User: My target is a rubrerythrin diiron-binding domain-containing protein from Saganbacteria: METKLKPLLIAIKAEKKAIEYYSRAAKRVTNQQGKDALNKIKSQEERHCRELIKKFKKLAGHEPTAVEIDSVGTAISALTEEHIPDREASDLEVCQVALKDENEAQAFYSHSAEKETDEETKKIFFELAGEERQHAETIGHICRILSKS

The starting design is an 84-residue minibinder: GEEERREAQERADEILQNMQRQLADLALSERVSEEAEEAPESTYRRARRFSYRLLRAEGEERRRLLRRIEEALERFERQRARAR

How does it sit?

Advisor: Two binder helices lie against the target. The first reaches target Lys100, Phe108 and His111. On the second, Tyr44, Arg48 and Tyr52 meet target Glu104 and Asp101, while Arg56 pairs with target Asp86 and Glu93. All structures and binding changes here are computed from modelled interfaces, not measured.

User: Each trial changes the binder and is compared with the reference, the best design so far. What about Leu16 to Glu? The leucine only grazes target Glu104.

Advisor: Predicted binding is greatly reduced, and no reliable pose emerges. A carboxylate may repel Glu104, or the leucine may support the binder's own fold.

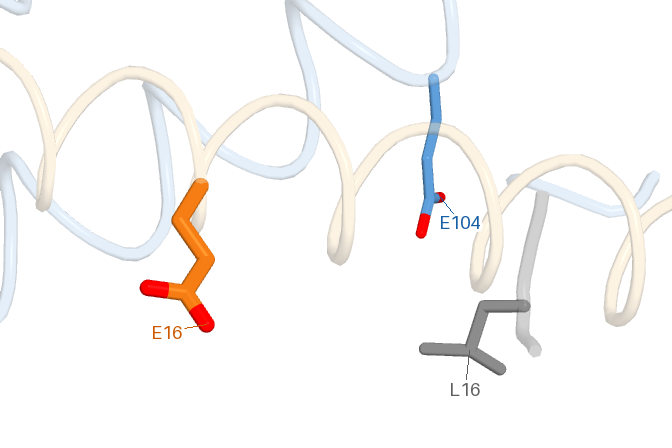
Leu16 to Glu, overlaid on the reference pose near Glu104, with the old side chain gray, the new orange and target residues blue. These views use one predicted model apiece and draw its polar contacts as dashes; a bond that most other predictions lack is treated as absent in the text.

User: Ala24 to Leu with Tyr44 to Trp? The alanine touches target Phe108; the tyrosine contacts Ala75 and hydrogen-bonds to Glu104.

Advisor: The modelled interface improves, making this the reference. Leu24 spans target Phe108, His111 and Ser112, while Trp44 rests on Thr74 and Ala75 without the hydrogen bond. Broader packing may help, but this trial cannot separate the changes.

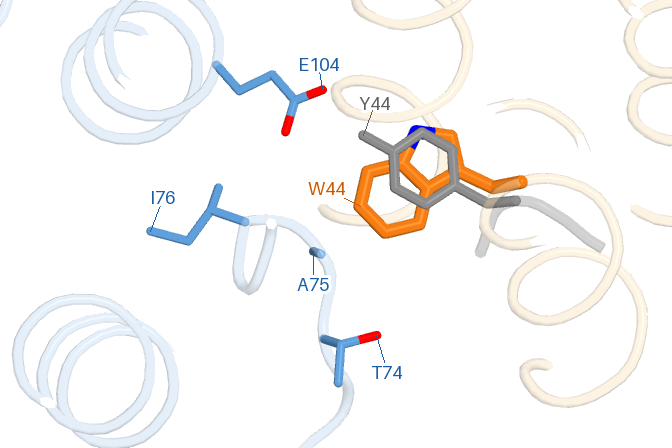
Tyr44 to Trp beside target Thr74, Ala75 and Glu104.

User: Gln20 to Glu, Glu34 to Ala and Glu37 to Val? Gln20 hydrogen-bonds to the target backbone at Ala75 and Glu104, loop residue Glu34 brushes Met1 and Lys6, and Glu37 pairs with Lys6.

Advisor: The predicted effect is negative. Glu20 brings like charge near target Glu104, and the Lys6 salt bridge disappears. Either could contribute.

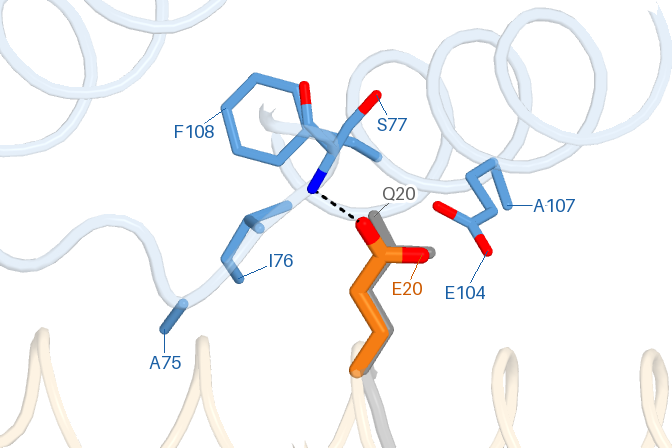
Gln20 to Glu near target Ala75, Ile76 and Glu104.

User: Leu24 to Ala, Asp25 to Glu and Arg48 to Thr? Leu24 covers the target's Phe108 patch, Asp25 engages His111 and Lys115, and Arg48 bridges Asp101 and Glu104.

Advisor: The modelled interface deteriorates sharply. Ala24 makes little contact, Glu25 merely rests on target His111, and Thr48 touches Ala78. The lost salt bridges are plausible causes, though none is tested alone.

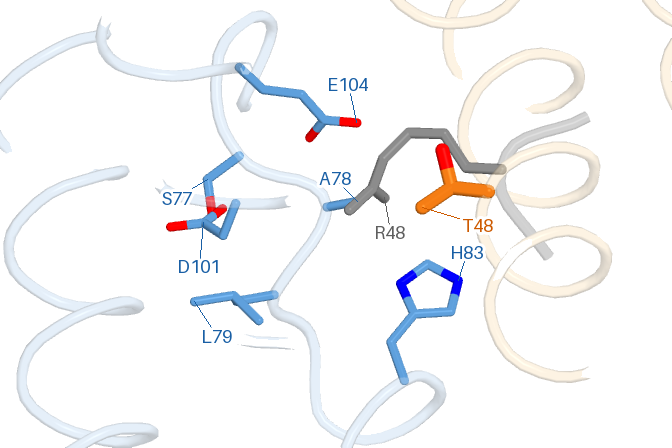
Arg48 to Thr with target Ala78, Asp101 and Glu104.

User: Leu16 to Gly and Leu28 to Gln? Leu16 has no steady target contact; Leu28 lies against target Pro7 and Lys115.

Advisor: This is predicted to be very damaging, leaving no dependable pose. Glycine may destabilize the first helix, and both changes remove hydrophobic bulk.

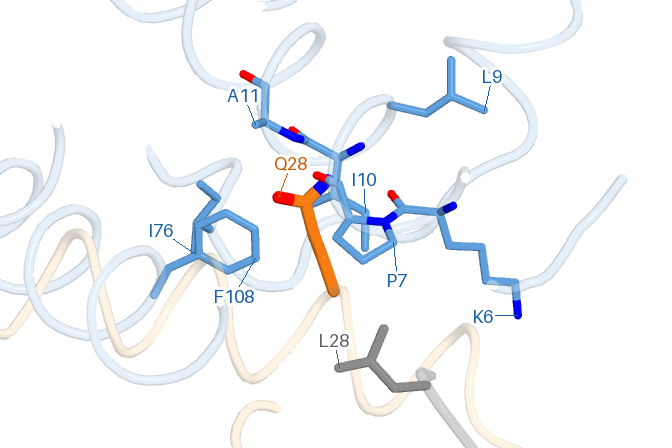
Leu28 to Gln, overlaid on the reference pose near target Lys6 and Pro7.

User: Leu24 to Ala, Glu41 to Arg and Tyr52 to Arg? Leu24 still covers target Phe108, Glu41 meets Gly73 and Thr74, and Tyr52 contacts His83, Val97, Lys100 and Asp101.

Advisor: Together they are predicted to diminish binding. Ala24 keeps only target Phe108, and Arg41 stays by Gly73 and Thr74. Arg52 forms a salt bridge with Asp101 but loses His83 and Lys100, so charge may be a poor substitute for the ring's packing.

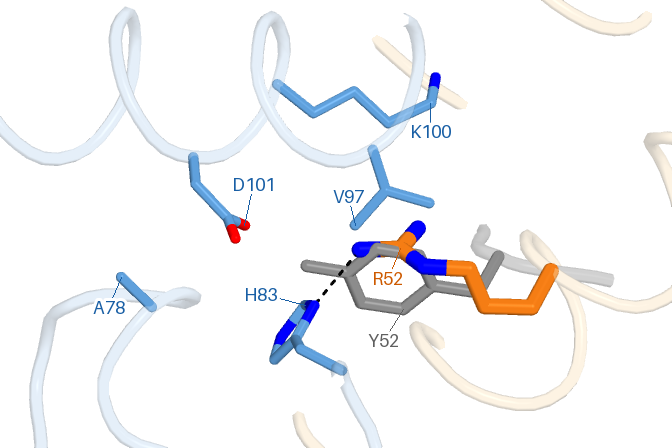
Tyr52 to Arg among target His83, Val97, Lys100 and Asp101.

User: Gln20 to Lys, Arg21 to Gln and Asp25 to Trp? Gln20 bonds to the target backbone, Arg21 leans on His111, and Asp25 engages His111 and Lys115.

Advisor: Predicted binding is strongly reduced, with no trustworthy pose. Tryptophan cannot replace a salt bridge and may crowd target His111, but the cause remains unresolved.

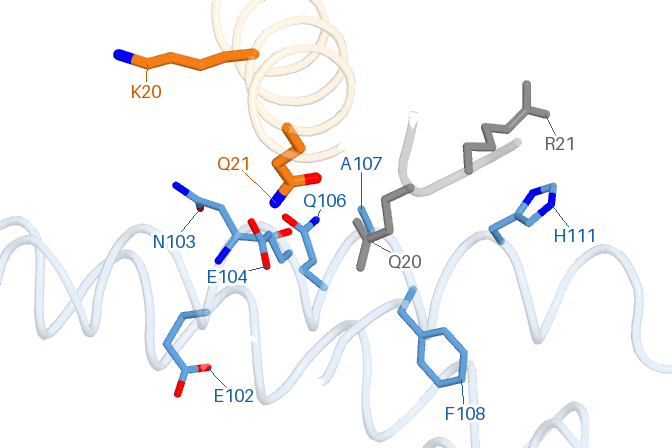
Gln20 to Lys and Arg21 to Gln, overlaid on the reference pose near target Glu104 and His111.

User: Gln20 to Ala and Trp44 to Tyr? Gln20 has those backbone bonds, and Trp44 sits on target Thr74 and Ala75.

Advisor: The predicted effect is strongly negative, and the placement becomes uncertain. Alanine cannot make glutamine's side-chain hydrogen bonds, which may matter in this design.

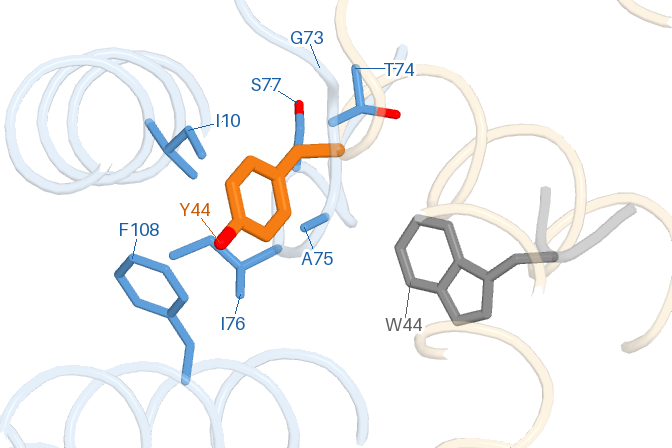
Trp44 to Tyr, overlaid on the reference pose near target Thr74 and Ala75.

User: And Trp44 to Tyr alone, from that same spot on target Thr74 and Ala75?

Advisor: That is predicted to boost binding, and it becomes the reference. Tyr44 contacts target Ala78 and regains its hydrogen bond to Glu104, probably the advantage of its hydroxyl. This implicates Ala20 in the previous trial and suggests that Leu24, which is carried forward, drove the earlier gain.

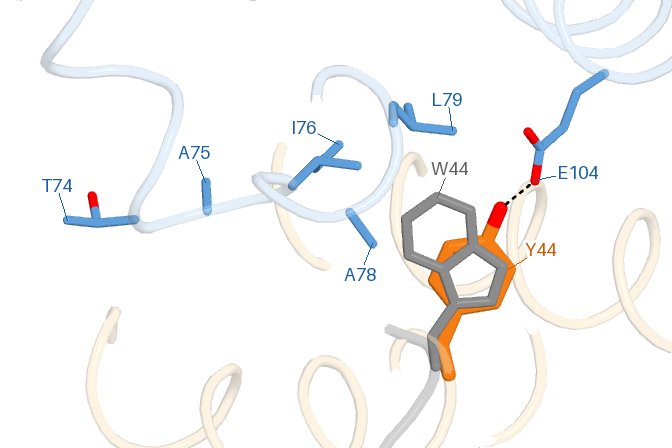
Trp44 to Tyr with target Ala78 and Glu104.

User: Asp25 to Asn and Leu28 to Phe? Asp25 engages target His111 and Lys115; Leu28 now touches Thr3 and Pro7.

Advisor: The modelled interface deteriorates. Phe28 reaches target Pro7, Ser112 and Lys115. Neutral Asn25 keeps the His111 hydrogen bond but loses the salt bridge, which the ring's packing may not repay.

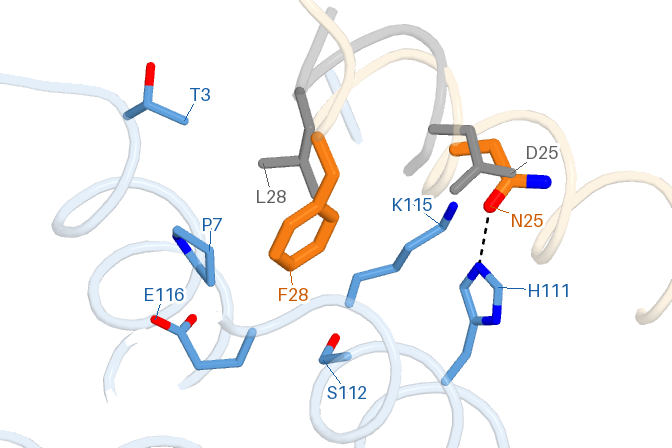
Asp25 to Asn and Leu28 to Phe near target Pro7, His111 and Lys115.

User: Ala27 to Pro? The alanine touches target Ile76, and its backbone hydrogen-bonds to Lys6.

Advisor: It is predicted to diminish binding greatly. Pro27 only skims target Lys6, whose bond shifts to binder Leu26. Proline lacks a backbone NH and probably distorts the end of this helix.

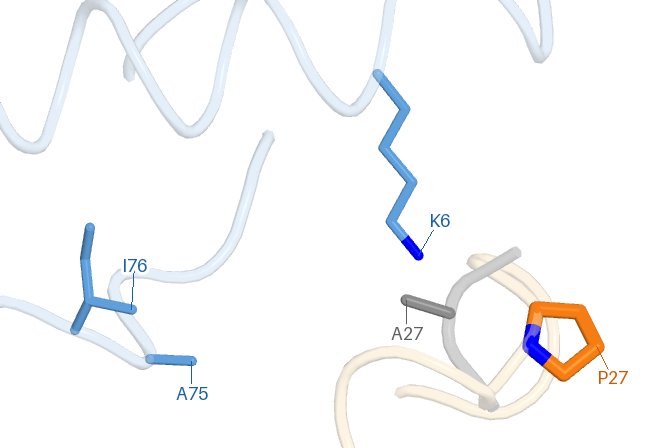
Ala27 to Pro beside target Lys6 and Ile76.

User: Glu34 to Phe? This loop residue hardly reaches target Thr74.

Advisor: Predicted binding is reduced. Phe34 just brushes target Ser71, so the contacts explain little; an exposed ring may suit the loop poorly.

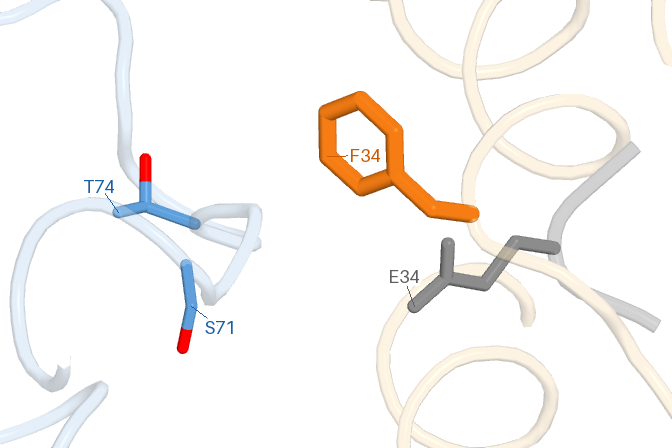
Glu34 to Phe near target Ser71 and Thr74.

User: Leu28 to Met and Arg56 to Glu? Leu28 touches target Thr3 and Pro7; Arg56 forms salt bridges with Asp86 and Glu93.

Advisor: The pair is predicted to be highly damaging. Met28 retains target Pro7, while Glu56 loses both bridges and faces Glu93 with like charge. That reversal is the likelier cause.

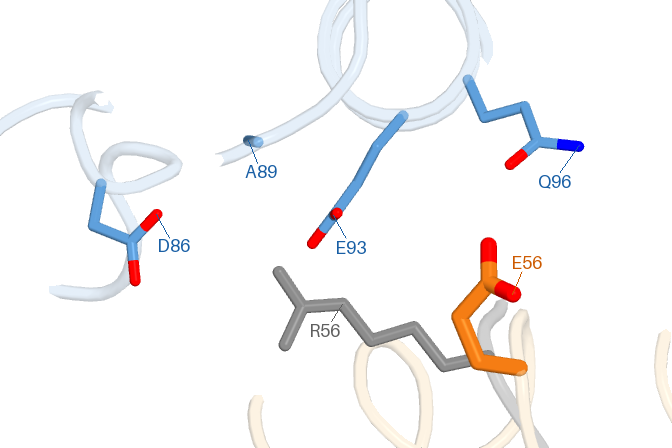
Arg56 to Glu near target Asp86 and Glu93.

User: Gln20 to Ala, Leu28 to Gln and Arg48 to Lys? Gln20 now meets target Leu79, Glu104 and Phe108, Leu28 touches Thr3 and Pro7, and Arg48 holds Asp101, Glu104 and the Glu81 backbone.

Advisor: The predicted effect is negative. Gln28 keeps the same neighbors, but Ala20 scarcely reaches target Ile76. Lys48 preserves both salt bridges without the backbone bond, so arginine may offer more than charge.

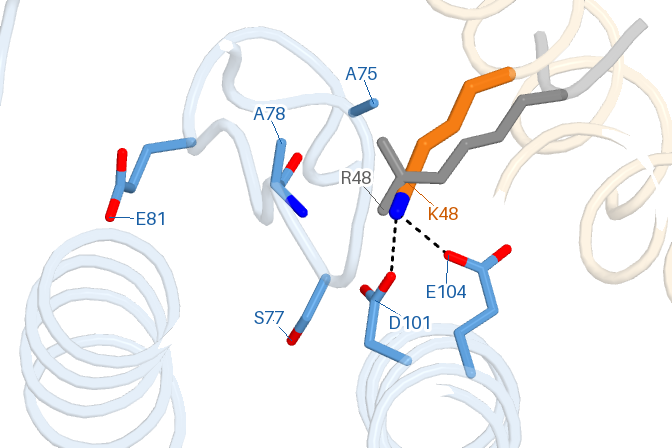
Arg48 to Lys with target Glu81, Asp101 and Glu104.

User: Glu41 to Gln, Tyr44 to His and Leu55 to Arg? Glu41 skims the target around Thr74, Tyr44 meets Ala78 and Glu104, and Leu55 rests on Gln96, Val97 and Lys100.

Advisor: The modelled interface deteriorates severely, with no credible pose. The shorter histidine might miss target Glu104, and arginine might repel Lys100.

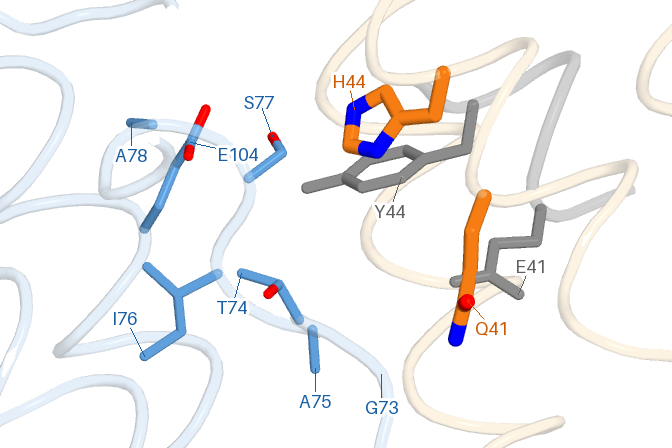
Glu41 to Gln and Tyr44 to His near target Thr74, Ala78 and Glu104.

User: Ala27 to Val and Glu30 to Met? Ala27 meets target Lys6 and Ile76; Glu30, in the loop, grazes Thr3.

Advisor: Predicted binding is much reduced, and no pose is convincing. Like proline, branched valine suits helices less well than alanine, though Met30 may contribute.

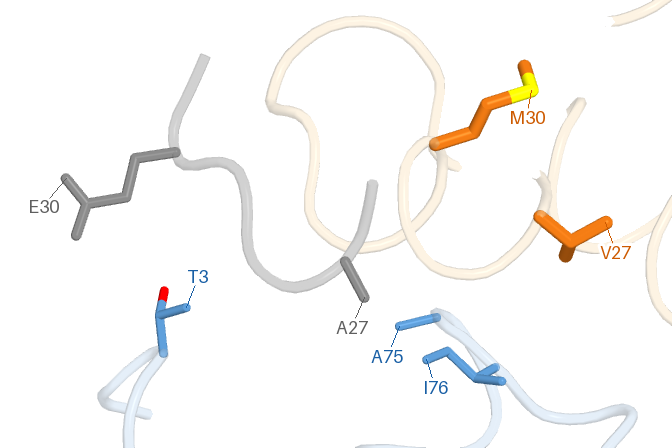
Ala27 to Val and Glu30 to Met, overlaid on the reference pose near target Thr3 and Ile76.

User: Gln9 to His, Gln20 to Ala and Leu24 to Ala? Gln9 hydrogen-bonds to target Lys100, Gln20 bonds to the backbone at Glu104 and Phe108, and Leu24 covers Phe108, His111 and Ser112.

Advisor: This is predicted to be advantageous and becomes the reference. His9 hardly touches target Lys100, Ala20 meets Glu104, and Ala24 keeps Phe108 and His111. Binder Leu16 and Gln17 newly settle against target Glu104. Each alanine appeared separately in poorer variants; together they may let the helix sit closer, though His9's share is unknown.

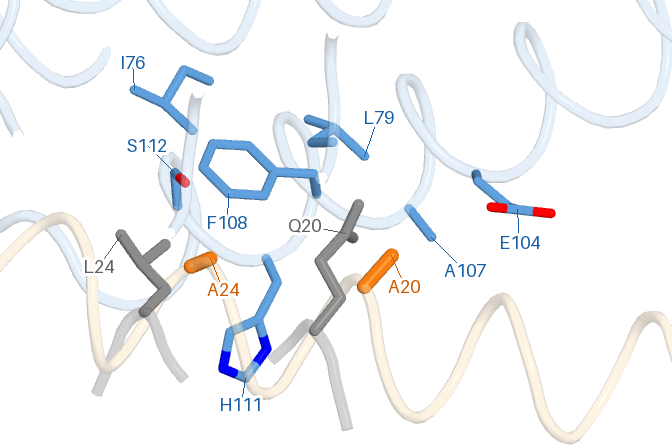
Gln20 to Ala and Leu24 to Ala near target Glu104, Phe108 and His111.

User: Which design is best overall?

Advisor: That last reference, whose predicted binding is greatly improved over the start and whose modelled interface is confident. Only His9 and Ala20 differ from the starting sequence: GEEERREAHERADEILQNMARQLADLALSERVSEEAEEAPESTYRRARRFSYRLLRAEGEERRRLLRRIEEALERFERQRARAR

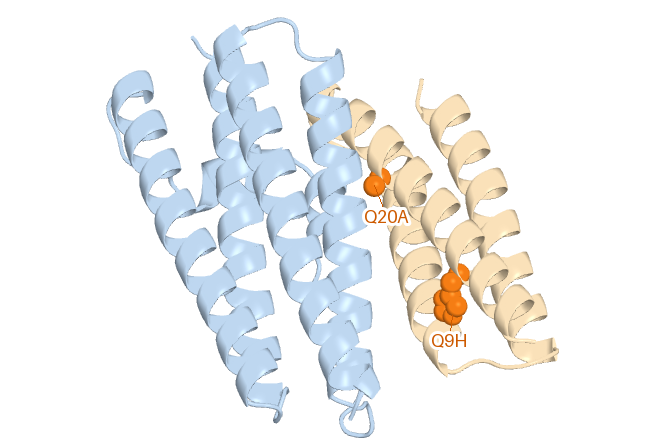
The final complex, with the target pale blue, the binder pale orange and the changed side chains as orange spheres.

User: What does this target want from a binder?

Advisor: The predictions favor arginines at binder positions 48 and 56, facing the target's acidic Asp101, Glu104, Asp86 and Glu93. They favor tyrosines at 44 and 52, combining ring packing with hydrogen bonds to target Glu104 and Asp101, and Leu55 against Gln96 and Lys100. Much of this rests on combined changes.

On the first helix, they favor Leu16, Asp25 by target His111, and Ala27 and Leu28 for packing, with Asp13 pairing with target Lys100 in the final model. Positions 20 and 24 appear coupled: leucine suits 24 beside Gln20, but the best design has alanine at both, alongside His9.

The predictions argue against acidic residues facing target Glu104 or Glu93, proline or glycine in the first helix, and an aromatic ring at binder loop position 34.